Editing a nanobody against a plant 14-3-3 protein

The target is a 14-3-3 domain-containing protein from Mesangiospermae: MTAPAELSREENVYMAKLAEQAERYEEMVEFMEKVAKTVDSEELTVEERNLLSVAYKNVIGARRASWRIISSIEQKEESRGNEDRVTLIKEYRGKIETELSKICDGILKLLETHLVPSSTAPESKVFYLKMKGDYYRYLAEFKSGPERKDAAENTMVAYKAAQGYCFG

The starting nanobody, numbered sequentially along its chain: EVQLVESGGGLVQAGESLRLSCAASGSTEGYLITGWYRQPPGKQREGVAAIFHDVDADYAESVKGRFAISKANAKNTVYLQMNSLRPEDTAVYYCKVIGIDGAYWGQGTQVTVSS

All structures and binding effects here are computed predictions, and none were measured.

For round 1, let's talk about F52→R with D101→N. The binder's F52, in CDR2, lies against target V126, K130, Y159, A162, Q163 and C166, and its backbone hydrogen-bonds to Q163. D101, in CDR3, makes a backbone hydrogen bond to target N50. The pair is predicted to hurt binding badly relative to the reference, meaning the best design so far, here the starting one. No reliable complex emerges. Arginine probably suits a largely nonpolar patch beside a lysine poorly, though either edit could be responsible.

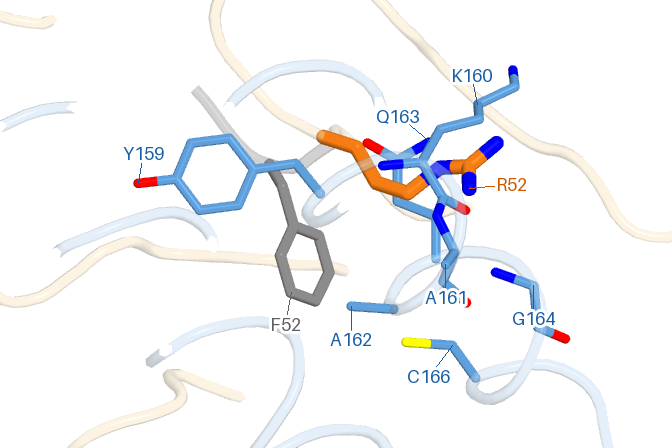
F52→R laid onto the reference pose near target Y159, A162, Q163 and C166, with the old side chain gray, the new one orange and target residues blue. Here and below, any dashes link polar atoms that lie close in one sampled model; a bond that most other predictions lack is treated as absent in the text.

Round 2 combines F52→G, at that same patch, with G99→H, at a CDR3 position that just grazes target F127. The modeling suggests that these edits greatly loosen binding versus the reference, and it leaves the binder's placement uncertain. Glycine removes all the surface the ring supplied, a plausible cause, but histidine could also be crowding CDR3.

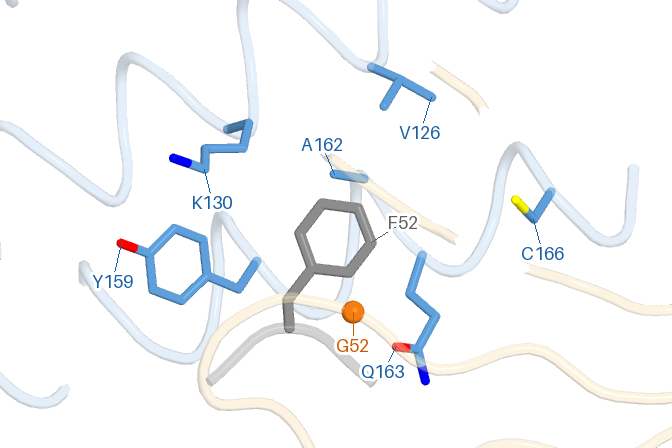
F52→G with target V126, K130, Y159, A162, Q163 and C166.

Round 3 is E29→Y, in CDR1, where the glutamate rests against target K57 and forms a salt bridge with it. This binder is predicted to bind far more loosely than the reference, with no trustworthy arrangement to inspect. Losing the charge pair may matter, or the bulky ring may be hard to accommodate.

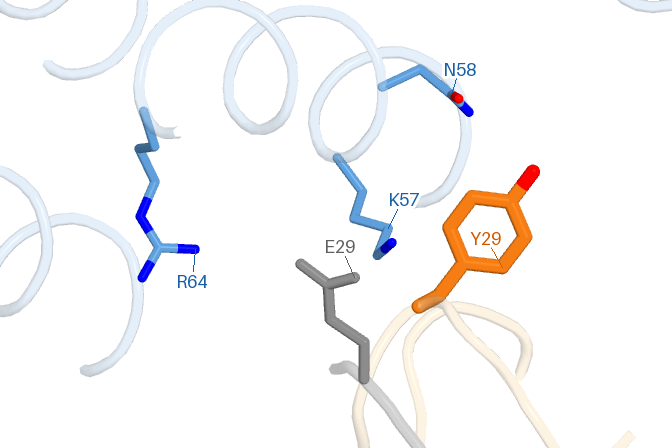
E29→Y laid onto the reference pose beside target K57, N58 and R64.

Round 4 tries I100→S in CDR3. The isoleucine touches target K57 and makes a backbone hydrogen bond to target S53. Carrying serine, the binder is expected to attach more firmly than the reference. S100 keeps both interactions and now also sits against S53 and V54. A small polar side chain likely lets the loop settle closer to this helix. The edit is carried forward into the new reference.

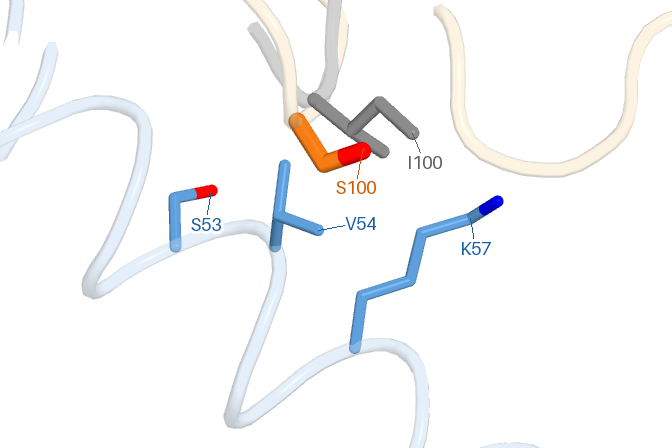
I100→S with target S53, V54 and K57.

Round 5 makes D58→E in CDR2. The aspartate touches target K160, Q163 and F167, forming a salt bridge with K160 and a hydrogen bond with Q163. Given this edit, the model expects sharply diminished binding against the reference. E58 keeps the salt bridge and still touches Q163 and F167, but its hydrogen bond moves to the backbone of target G164. The charge is the same, so the extra methylene probably spoils a geometry that suits the shorter acid.

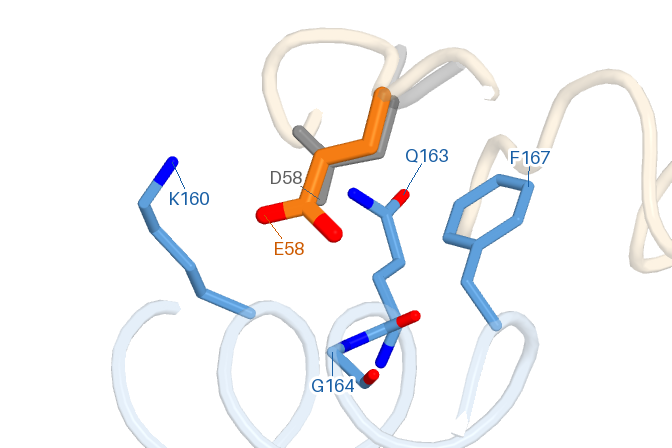
D58→E with target K160, Q163, G164 and F167.

Round 6 is D54→Y, at a CDR2 residue that only brushes target M156. In this variant, the predicted association is much weaker than in the reference, and no convincing complex forms. So little contact does not explain so large a loss. Aspartate often stabilizes tight turns, so it may be holding CDR2 in shape.

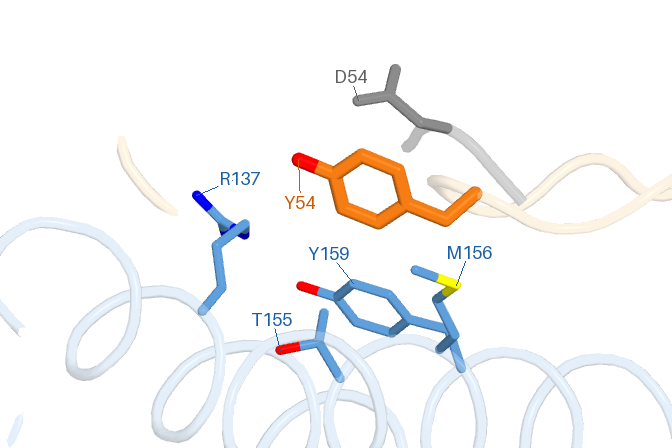
D54→Y near target R137, T155, M156 and Y159.

For round 7, let's talk about D58→Q, which replaces the aspartate paired with target K160 and hydrogen-bonded to Q163. It is predicted to hurt binding severely relative to the reference. Q58 still leans on Q163 and F167, but both polar interactions disappear. Glutamine is neutral and longer. Read alongside round 5, this suggests that length matters here, and probably charge as well.

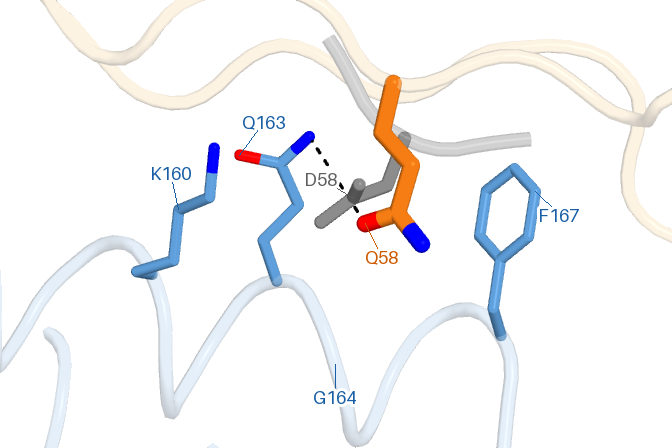
D58→Q with target K160, Q163, G164 and F167.

Round 8 pairs D58→E with D101→E, lengthening both the acid at target K160 and the one whose backbone bonds to target N50. The modeling suggests much looser binding than the reference and cannot place the binder dependably. D58→E already carried a large predicted penalty alone, so this says little about position 101.

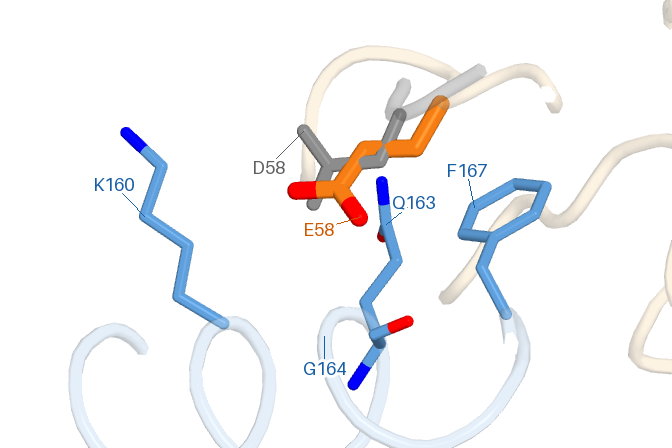
D58→E, from the double edit, with target K160, Q163, G164 and F167.

Round 9 brings V55→Y and A57→Y into CDR2. V55 nestles against target M156, Y159, K160 and Q163, while A57 has only a glancing touch with K160 and Q163. This binder is predicted to hold the target far more loosely than the reference, and its position is unresolved. Two large rings may overfill a place where the loop runs close to the helix, though their effects cannot be separated.

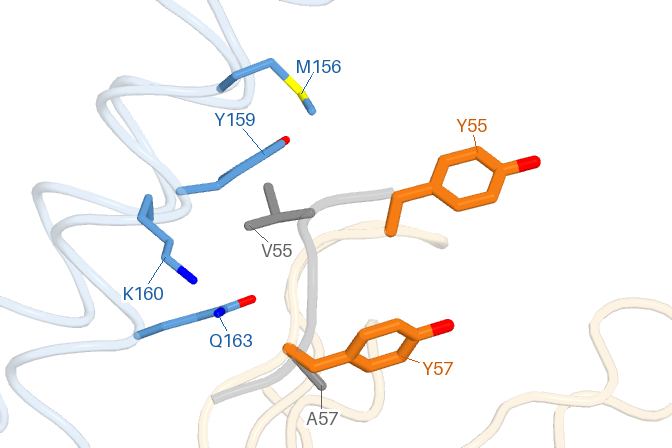
V55→Y and A57→Y laid onto the reference pose by target M156, Y159, K160 and Q163.

Round 10 tests F52→M alone, replacing the ring that reaches from target V126 and K130 across to Y159 and C166. Carrying methionine, the binder is expected to attach much less firmly than the reference, with no credible binding geometry. Methionine is hydrophobic and similar in size, so the site seems to need something more specific, probably phenylalanine's flat, rigid shape.

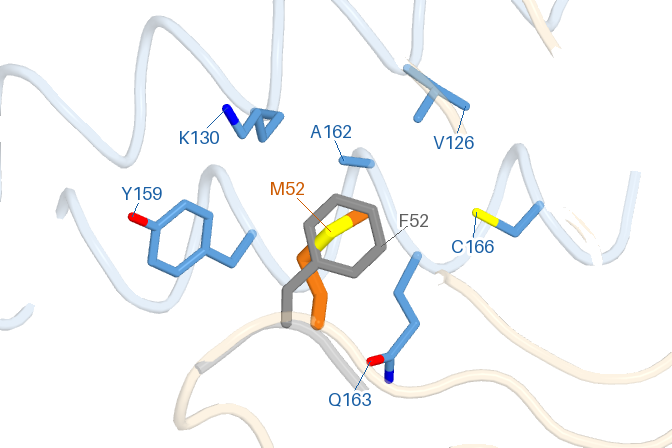
F52→M with target V126, K130, Y159, A162, Q163 and C166.

Round 11 is L32→Y in CDR1, where leucine rests on target K130. Given tyrosine, the model expects binding far below the reference. Y32 still touches K130, but the interface shifts around it. The binder's E29 regains contact and a salt bridge with target K57, which the current reference lacks, and its framework Y37 bonds to the backbone of target C166. Meanwhile, S100 loses its hydrogen bond to S53 and its contact with S53 and V54. The larger ring may push CDR3 out of place, at a cost the gains do not cover.

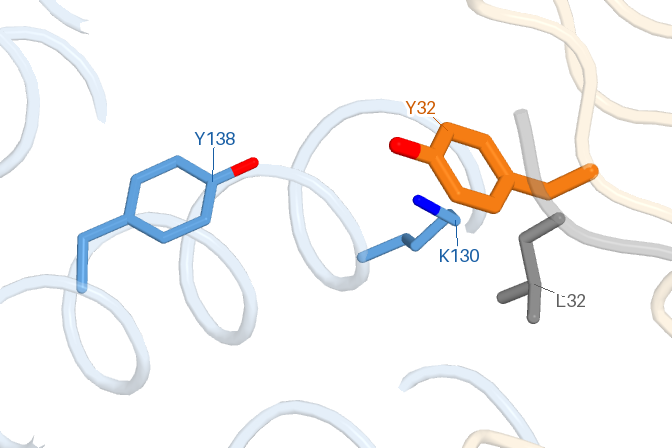
L32→Y with target K130 and Y138.

Round 12 combines I51→E and F52→Y. I51, in CDR2, scarcely reaches target Q163, while F52 fills the patch around target V126, Y159 and C166. In this variant, predicted binding is far weaker than in the reference, and no dependable complex is found. The tyrosine hydroxyl may lack room, or a charge at 51 may disturb the loop's support. Neither edit is tested alone.

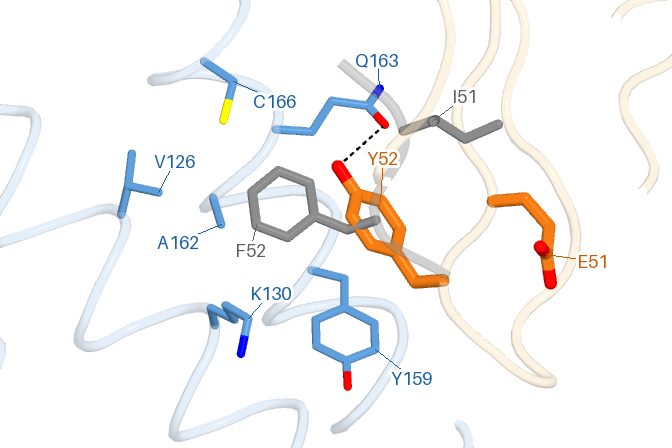
F52→Y and I51→E with target V126, K130, Y159, A162, Q163 and C166.

For round 13, let's talk about D58→F, at the aspartate that bonds to target K160 and Q163 and touches F167. It is predicted to hurt binding heavily against the reference, leaving the docking uncertain. A ring next to F167 might seem attractive, but it can make neither the salt bridge nor the side-chain hydrogen bond. Like the other replacements here, it is also larger than aspartate.

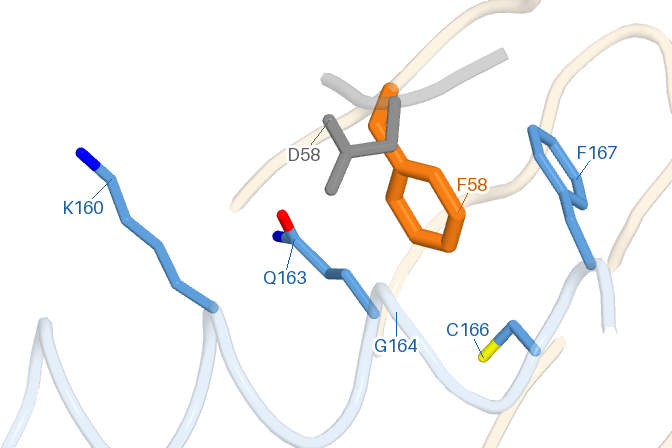
D58→F with target K160, Q163, G164, C166 and F167.

Round 14 is F52→L alone, again at the ring lying between target V126, K130, Y159 and C166. The modeling suggests that leucine loosens binding drastically versus the reference, and it settles on no clear placement. Leucine is nonpolar but shorter and branched, so it probably cannot span the same surface. As with methionine, hydrophobicity alone appears insufficient.

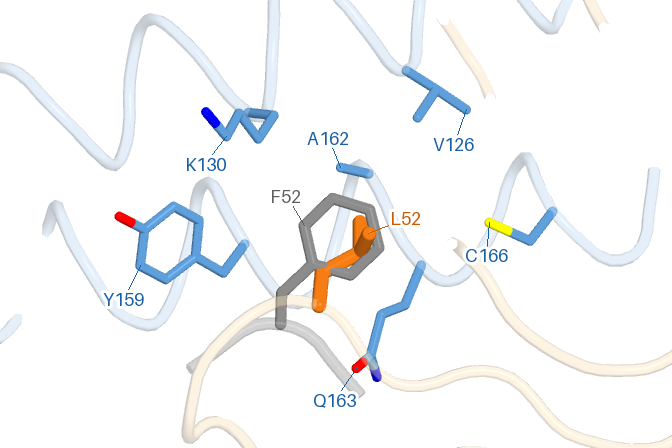
F52→L with target V126, K130, Y159, A162, Q163 and C166.

Round 15 takes F52→V with D54→K, changing both the ring beside target Y159 and the aspartate that skims target M156. This binder is predicted to bind much more loosely than the reference, again without a reliable structure. Valine likely leaves a gap, and lysine reverses the charge at 54. Other single edits at each position have fared poorly, so both may contribute.

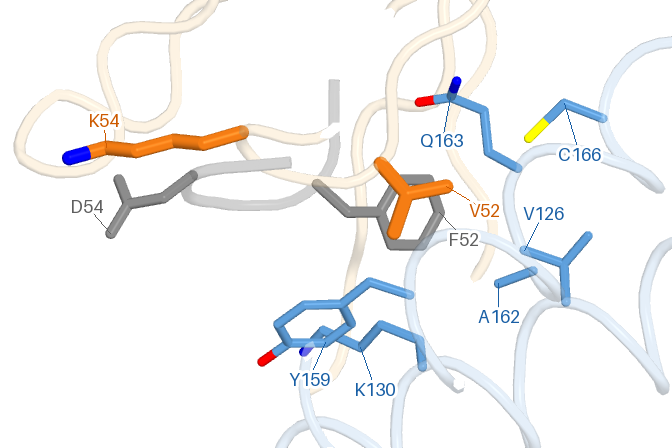
F52→V, made together with D54→K, beside target V126, K130, Y159, A162, Q163 and C166.

Round 16 tries H53→F in CDR2. In the reference, the histidine lies against target Y159 and hydrogen-bonds to both Y159 and R137. Carrying phenylalanine, the binder is expected to attach far less firmly, and the model cannot position it with confidence. The new ring is larger and has no polar atoms, so it may fit poorly among these polar target groups.

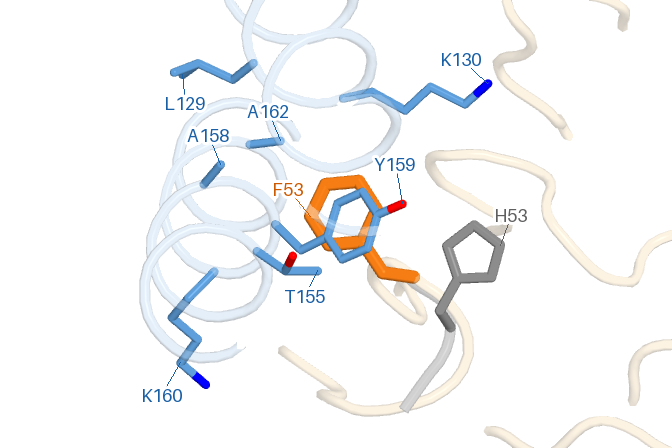
H53→F laid onto the reference pose near target L129, K130, T155, A158 and Y159.

Round 17 combines L32→E with I51→Q. L32 rests on target K130, and I51 has only marginal contact with target Q163. Given the pair, the model expects improved binding over the reference. E32 stays against K130 and adds a salt bridge to it, despite sitting near the like charge of target D134. Q51 remains at the fringe of Q163.

Elsewhere, the binder's T34 now touches K130. Its H53 comes to rest against R137 while losing its hydrogen bonds to R137 and Y159, and its V55 loses contact with Q163. Those H53 bonds therefore seem dispensable, so their loss alone may not explain round 16. The new salt bridge is a plausible source of the gain, but neither edit is isolated. Both are carried forward into the new reference.

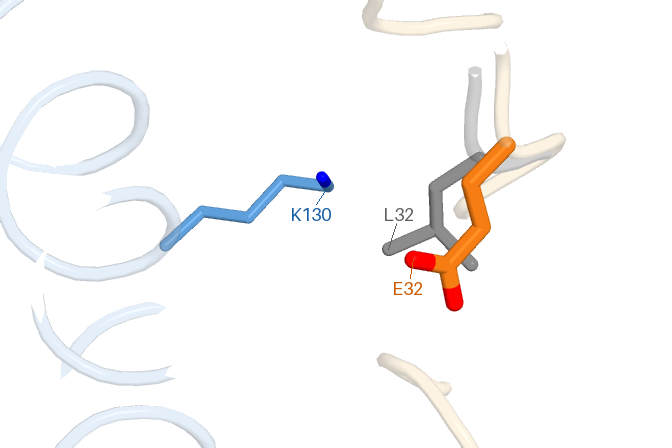
L32→E, made together with I51→Q, beside target K130.

Round 18 is Y59→L, at a CDR2 residue that lightly brushes target F167. In this variant, predicted binding is about as strong as in the reference. L59 makes similarly faint contact, which suggests that this side chain contributes little to the interface. The reference keeps Y59.

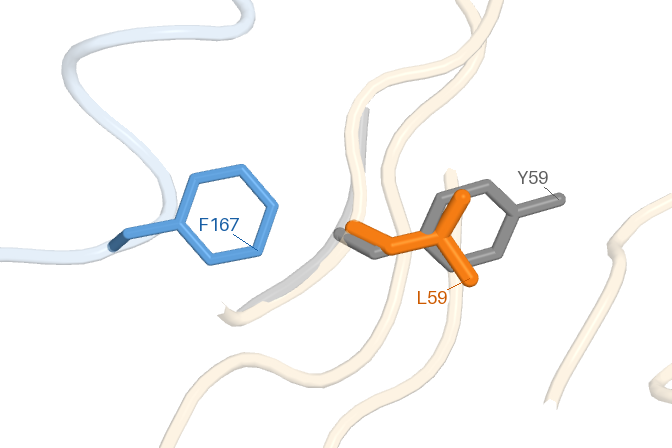
Y59→L with target F167.

The best design overall is the one from round 17, carrying L32→E, I51→Q and I100→S. It has a confidently modeled interface and is predicted to bind far better than the starting nanobody.

Its sequence is: EVQLVESGGGLVQAGESLRLSCAASGSTEGYEITGWYRQPPGKQREGVAAQFHDVDADYAESVKGRFAISKANAKNTVYLQMNSLRPEDTAVYYCKVIGSDGAYWGQGTQVTVSS

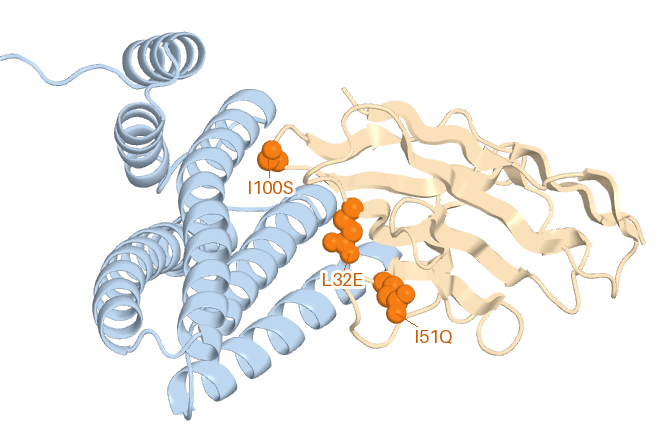
The whole final complex, with the target pale blue, the binder pale orange and the side chains that differ from the start as orange spheres.

So what does this target want? The predictions favor a closely fitted CDR2 along the target helix from M156 to F167. Binder position 52 wants phenylalanine, with even methionine and leucine falling far short. Position 58 wants aspartate, which reaches both target K160 and Q163. Around these, the favored design keeps H53 against R137 and Y159, compact V55 on the helix, the D56 backbone bonded to K160 and Q163, and small A50 and A60 against F167.

Beyond CDR2, the predictions favor a small polar serine at binder position 100, close to target S53, V54 and K57. They also favor glutamate at 32 facing target K130, at least when accompanied by Q51. The binder's I98 supplies nonpolar contact with F127 and K130, and its D101 backbone bonds to N50.

The predictions argue against replacing F52, lengthening D58, or adding bulky aromatics at binder positions 29, 32, 53, 54, 58, or 55 and 57 together. Light contact is no guarantee that a position is free to change: position 59 tolerates leucine, while tyrosine at 54 brings a large predicted loss.